Side-chain requirements for an antibody against a HicA family toxin

A surface that mixes carboxylates with aliphatic side chains poses a problem for an antibody, because the former are costly to remove from water while the latter favor burial. The site examined here, on a HicA family toxin from a type II toxin-antitoxin system, presented both across helices and adjoining loops. All structures and binding effects described below were predicted by computation, and none was measured.

Target sequence: MLRPADPRKVVRVLSDLGFSCTRKRGSHLIMQHPDGRTTVIPFHSGEEIQRGLLRSIINDVGIDKDVFVSLLQGE

Starting antibody Fv: VH: QVQLVQSGAEVKKPGASVKVSCKAFGYTLSNDGIHWVRQAPGQGLEWVGWIFTWSGETNYAQKFQGRVTMTRDTSISTAYMELSRLRSDDTAVYYCARLYISIIALLIWGQGTMVTVSS VL: DIQMTQSPSSVSASVGDRVTIACRASESVSHLLNWYQQRPGKAPQLLIYAASILQSGVPSRFSGSGSGTDFTLTINSLQPEDFATYYCQQDQRNIMTFGGGTKLEIK

The predicted pose of the binder on its target:
């Protein structure tokens, strides 16, 4: 069910969840929520985020995998 | 068994303030948010605002900006909502509810606190 | 703020009927759409989160669908205990709004 994902979709999902990009370190986006949650998104053109890193992002965000997958499938 | 228990009913005059408490049992207030939602008699649900209990960060619905203050005391697992300059149309049941970040939904609700504003 | 419009505002139905309640958002909320049931005199209870995921303990006759702006709650084979008011709710970008509610009455 969890599949490699387009980083643009991942950033959109995080934005919908209230995260925003507060810093960039090279091609990595530091995304932060007002409640203090933070995660890092590798943002390389043409490269998908693999399942292992996606799990790490999901853990940082603190939501159920199925909820995150549902949000990725949305617009 | 997780539950939220709210303070008892209040009767207030216009212009007064009310402070409603919401005490958590069965868990310690965490990085989840506490939301306040009200319901006037015979009406729908209206979101008042949110407090993130770990940091104290708040966000209020535009309608209540300047009149509502949400706070918490993590040492006693209690959240508070204070509404000032009360009007008759603030008469409502006020609920606290815990947002579970994992599912992004209000899973656990307090029993509600009736606030009646009348002269 | 994102406005949530529910329809119908009320519906009369018989036990065993299939009932569909619609919720429309003024802008896309992706799948960040929840459904609550509120029985008279009680606090609301979560039925469905993320548009289509049933909360633990919710009967399978309830289902949710939709994404973006248009969502539905369906009750297959209505039961007497389903007599309540139903609310949709969105929680995008830390601003929460509820639909106006749909009161389900027994015919």

Residues were numbered sequentially along each chain, without an antibody numbering scheme. Each variant was compared with the parent sequence, meaning the best design at that point.

Heavy E57D shortened a CDR-H2 glutamate that rested against target Pro34. Predicted binding was essentially unchanged. The aspartate only grazed the proline, and light Gln92 and Arg93 lost contacts with target Asp16. These losses carried no evident cost, but without a gain the parent sequence was retained.

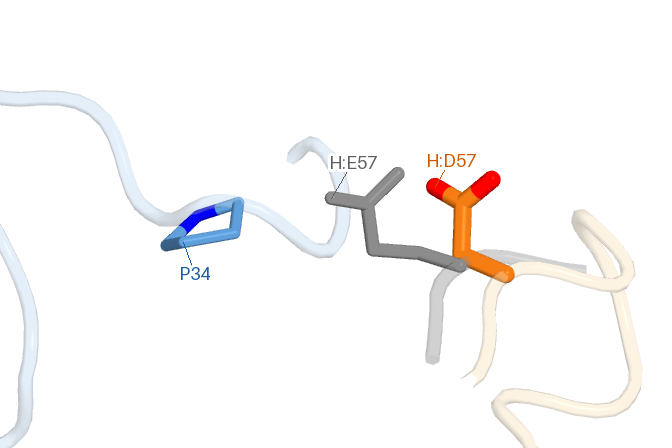
Heavy E57D near target Pro34, with the old side chain in gray, the new one in orange and the target in blue. Only one of the repeated predictions is pictured each time, with dashes for its possible hydrogen bonds; the description keeps to bonds found in a majority of the models.

Light R93S replaced a CDR-L3 arginine whose backbone was hydrogen bonded to that of target Asp16. The variant was predicted to bind far less favorably than the parent sequence and was set aside. Its complex could not be modelled reliably. Since serine can make the same backbone bond, that contact alone did not explain the loss.

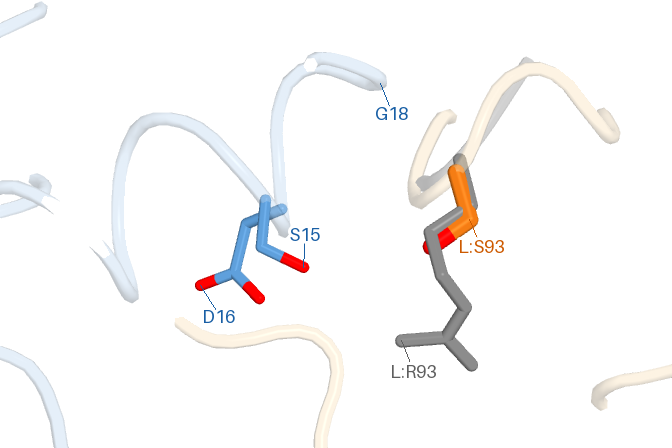
Light R93S beside target Ser15, Asp16 and Gly18.

Heavy I101T introduced a hydroxyl into CDR-H3, where isoleucine lay against target Arg37 and Gly62. The variant was predicted to bind about as well as the parent sequence and was not kept. Threonine only brushed target Arg37, Val61, Gly62 and Ile63, although its branched shape may have preserved enough of isoleucine's role.

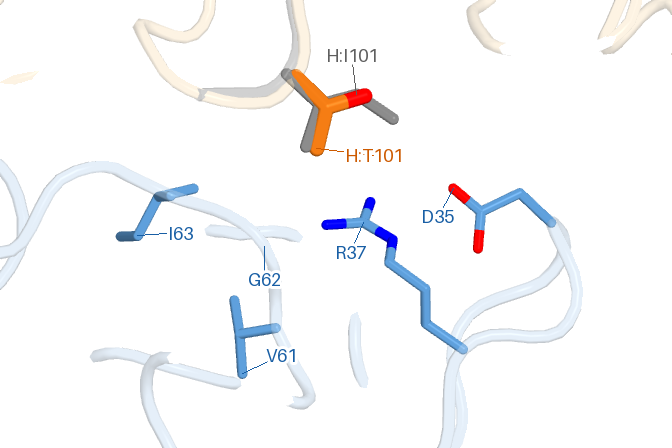
Heavy I101T among target Asp35, Arg37, Val61, Gly62 and Ile63.

Heavy I104L exchanged isomers at a CDR-H3 position in contact with target Leu17 and Ile63. Predicted binding was reduced, and isoleucine stayed. No dependable arrangement of the complex emerged. Because the two side chains match in size and differ in branching, this hydrophobic patch probably discriminated by shape.

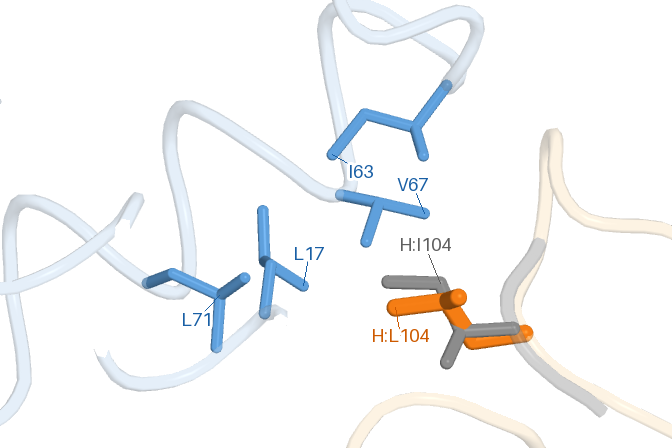
Heavy I104L with target Leu17, Ile63, Val67 and Leu71.

Light H31K altered a CDR-L1 histidine that touched target Ser70 and hydrogen bonded to its backbone. The variant was computed to bind more favorably and became the parent sequence. Lysine lay against target Gly74 instead. Its longer reach, and perhaps its positive charge near the acidic end of the target chain, may have accounted for the gain.

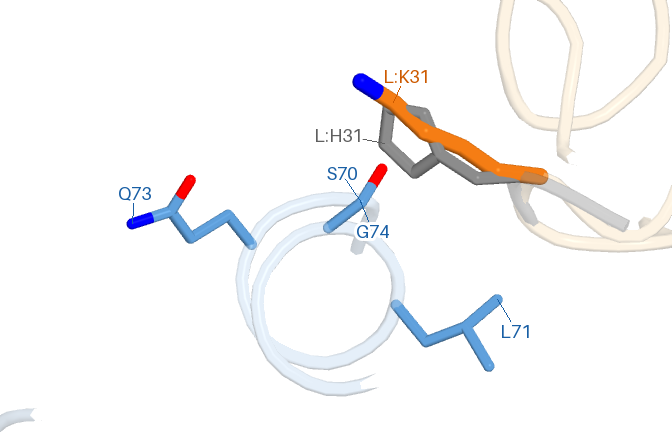
Light H31K near target Ser70, Leu71, Gln73 and Gly74.

Heavy G33H added a side chain to a CDR-H1 position that had no persistent contact with the target. The variant was predicted to bind better than the parent sequence and was carried forward. The histidine formed a hydrogen bond with target Asp35, which suggested that it filled unused space while giving the carboxylate a polar partner.

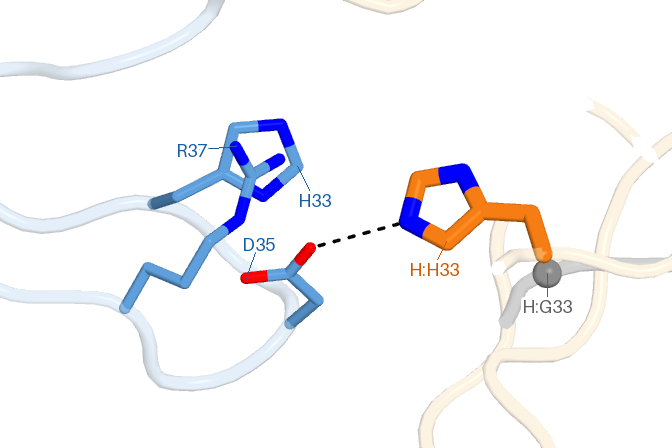
Heavy G33H with target His33, Asp35 and Arg37.

Heavy S102R placed a positive charge in CDR-H3, where serine had made main-chain hydrogen bonds with target Gly62 and Asp64. Computed binding remained about the same, so serine was retained. Arginine kept the backbone bond to Asp64 and added packing and a salt bridge there, but lacked the bond to Gly62. The ion pair may have done little more than repay its cost in hydration and flexibility.

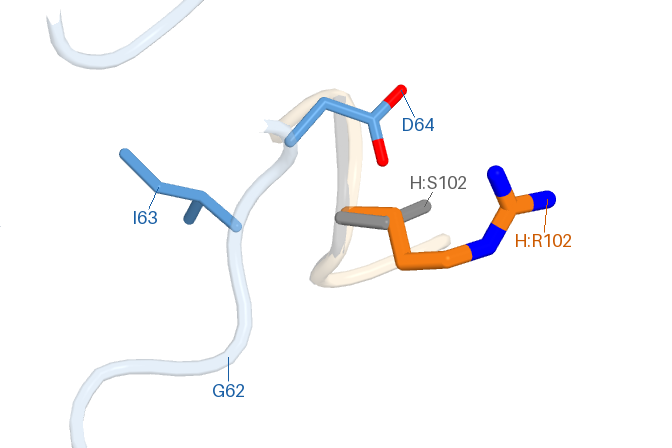
Heavy S102R alongside target Gly62, Ile63 and Asp64.

Light I53F enlarged a CDR-L2 residue that scarcely reached target Val67. The variant was predicted to bind more favorably, and it became the parent sequence. The ring lay across target Asp66, Val67 and Ser70, while heavy Trp50 lost its contact with target His33. Broader coverage of the helix probably outweighed that loss.

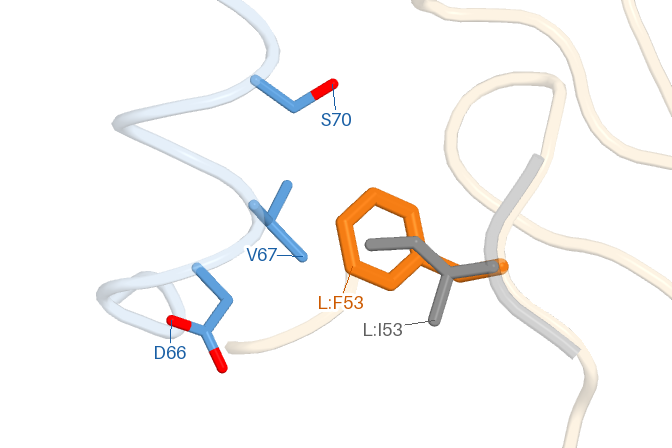
Light I53F against target Asp66, Val67 and Ser70.

Heavy F52H put a polar ring in place of the CDR-H2 phenylalanine resting on target Asp35. The variant was expected to bind about equally well and was not adopted. Histidine maintained the contact and hydrogen bonded to the Asp35 backbone, and heavy Trp50 again met target His33. The new bond may simply have replaced one with water.

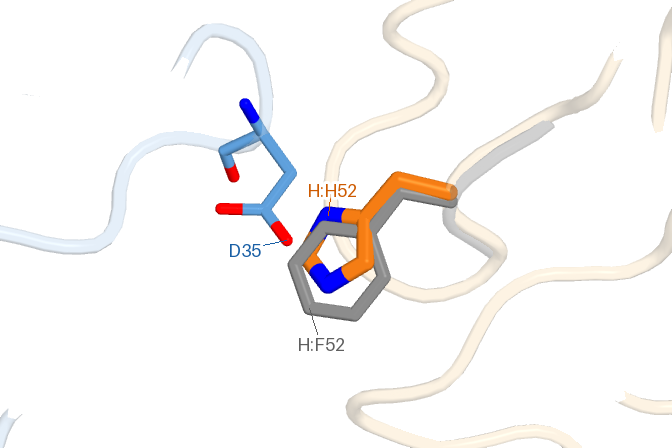
Heavy F52H beside target Asp35.

Light N94T changed a CDR-L3 asparagine that touched target Pro34 and hydrogen bonded to target His33 and the backbone of target Gly18. Predicted binding hardly changed, and asparagine remained. Threonine gave up both bonds and leaned against target His33, implying that packing could roughly substitute for these polar contacts.

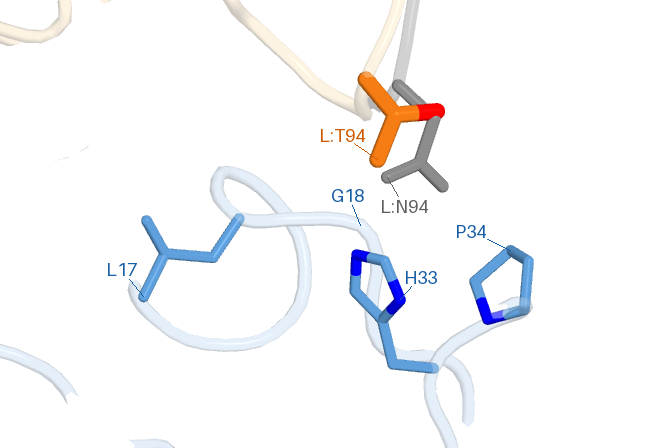
Light N94T among target Leu17, Gly18, His33 and Pro34.

Heavy S102K substituted lysine for the CDR-H3 serine, whose backbone was then bonded to that of target Asp64. The variant was computed to bind about as favorably as the parent sequence and was not kept. Lysine preserved the bond and lay against the aspartate. The similar results for serine, arginine and lysine suggested that this position worked mainly through its backbone.

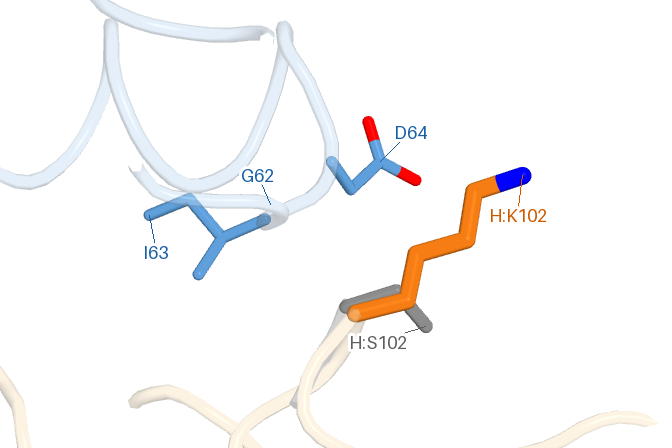
Heavy S102K alongside target Gly62, Ile63 and Asp64.

Light Q92R replaced a CDR-L3 glutamine that both touched and hydrogen bonded to target Asp16. The variant was predicted to bind better than the parent sequence and took its place. Arginine retained the packing and formed a salt bridge with Asp16. Because light Leu32 and Arg93 also bordered this carboxylate, partial shielding from water may have made a charged partner valuable.

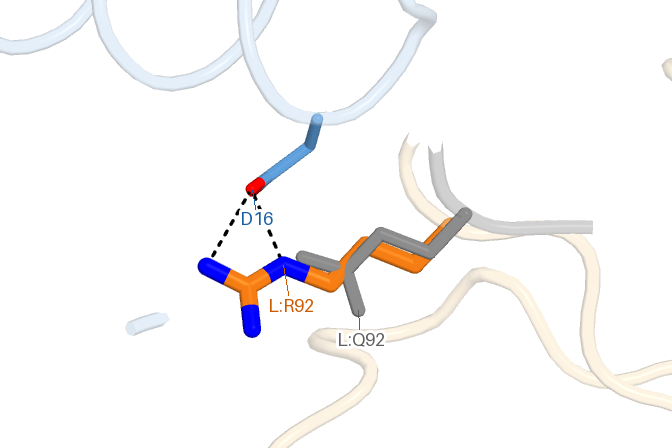
Light Q92R facing target Asp16.

Heavy F52Y added a hydroxyl to the CDR-H2 ring lying against target Asp35. Computed binding was effectively unchanged, and phenylalanine stayed. Tyrosine made the same contact, while light Arg93 gained a hydrogen bond to target Ser15. With three aromatic residues performing alike, ring packing seemed to matter more here than polarity.

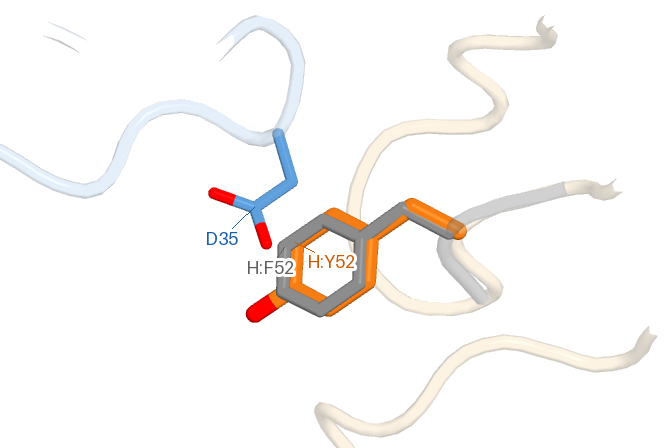
Heavy F52Y beside target Asp35.

Heavy I101N introduced an amide where the CDR-H3 isoleucine met target Arg37 and Gly62. The variant was predicted to bind less favorably than the parent sequence and was dropped. Asparagine made only glancing contact with target Asp35, Arg37, Gly62 and Ile63. Threonine had also packed loosely without penalty, so the loss more plausibly reflected asparagine's greater polarity or its lack of beta branching.

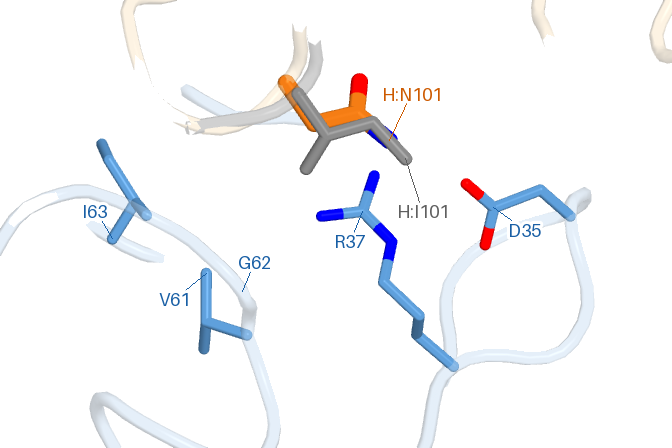
Heavy I101N among target Asp35, Arg37, Val61, Gly62 and Ile63.

Heavy S55N lengthened a CDR-H2 residue in marginal contact with target Asp35. The variant was predicted to bind about as well as the parent sequence, which was retained. Asparagine hydrogen bonded to the Asp35 backbone, and heavy Ser102 recovered its main-chain bond with target Gly62. Competition from water may have left these bonds with little net value.

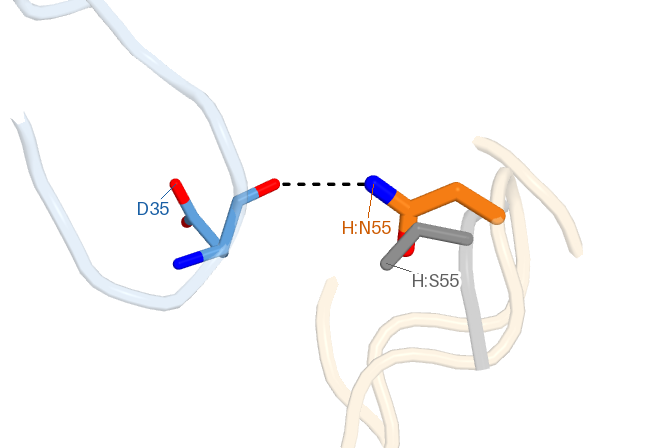
Heavy S55N near target Asp35.

Light L32D placed a carboxylate in CDR-L1, where leucine contacted target Asp16, Leu17 and Leu71. Predicted binding was greatly reduced, and the mutation was rejected. The variant could not be positioned on the target with confidence. A likely explanation was that aspartate removed hydrophobic packing against the two leucines while bringing a like charge close to Asp16.

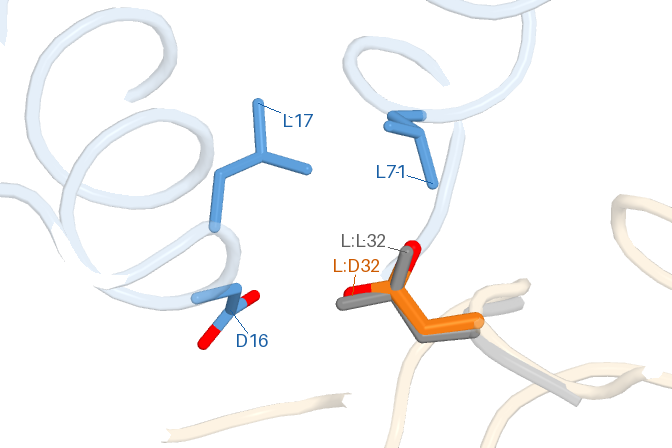
Light L32D, laid onto the pose of the parent sequence, with target Asp16, Leu17 and Leu71.

The best design overall carried heavy G33H + light H31K + light I53F + light Q92R. It was predicted to bind far better than the starting antibody, and its interface was modelled with confidence. In this complex, light Lys31 hydrogen bonded to target Ser70, and heavy Trp50 lay against target His33, Pro34 and Asp35.

Final antibody Fv: VH: QVQLVQSGAEVKKPGASVKVSCKAFGYTLSNDHIHWVRQAPGQGLEWVGWIFTWSGETNYAQKFQGRVTMTRDTSISTAYMELSRLRSDDTAVYYCARLYISIIALLIWGQGTMVTVSS VL: DIQMTQSPSSVSASVGDRVTIACRASESVSKLLNWYQQRPGKAPQLLIYAASFLQSGVPSRFSGSGSGTDFTLTINSLQPEDFATYYCQQDRRNIMTFGGGTKLEIK

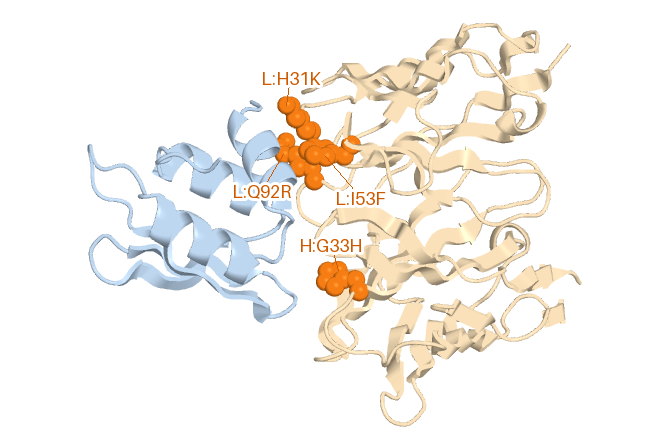
The whole final complex, with the target in pale blue, the antibody in pale orange and the side chains that differ from the start as orange spheres.

Taken together, the predictions favored a hydrophobic center, with light Leu32 and heavy Ile104 covering target Leu17, Ile63 and Leu71, extended by an aromatic ring at light position 53 that joined light Tyr49 on target Val67. Around this center they favored arginine at light position 92 for target Asp16, a hydrogen-bonding histidine at heavy position 33 for target Asp35, and lysine at light position 31 near target Ser70 and Gly74. Heavy position 101 suited a beta-branched residue, heavy position 52 accepted each ring tested, and heavy position 102 appeared to contribute chiefly its backbone.

The predictions disfavored an acid at light position 32, serine in place of light Arg93, leucine at heavy position 104 and asparagine at heavy position 101. Added positive charge opposite target Asp64 and extra hydrogen bonds to the backbone of target Asp35 brought no computed advantage, so the value of a polar contact appeared to depend on where it was made.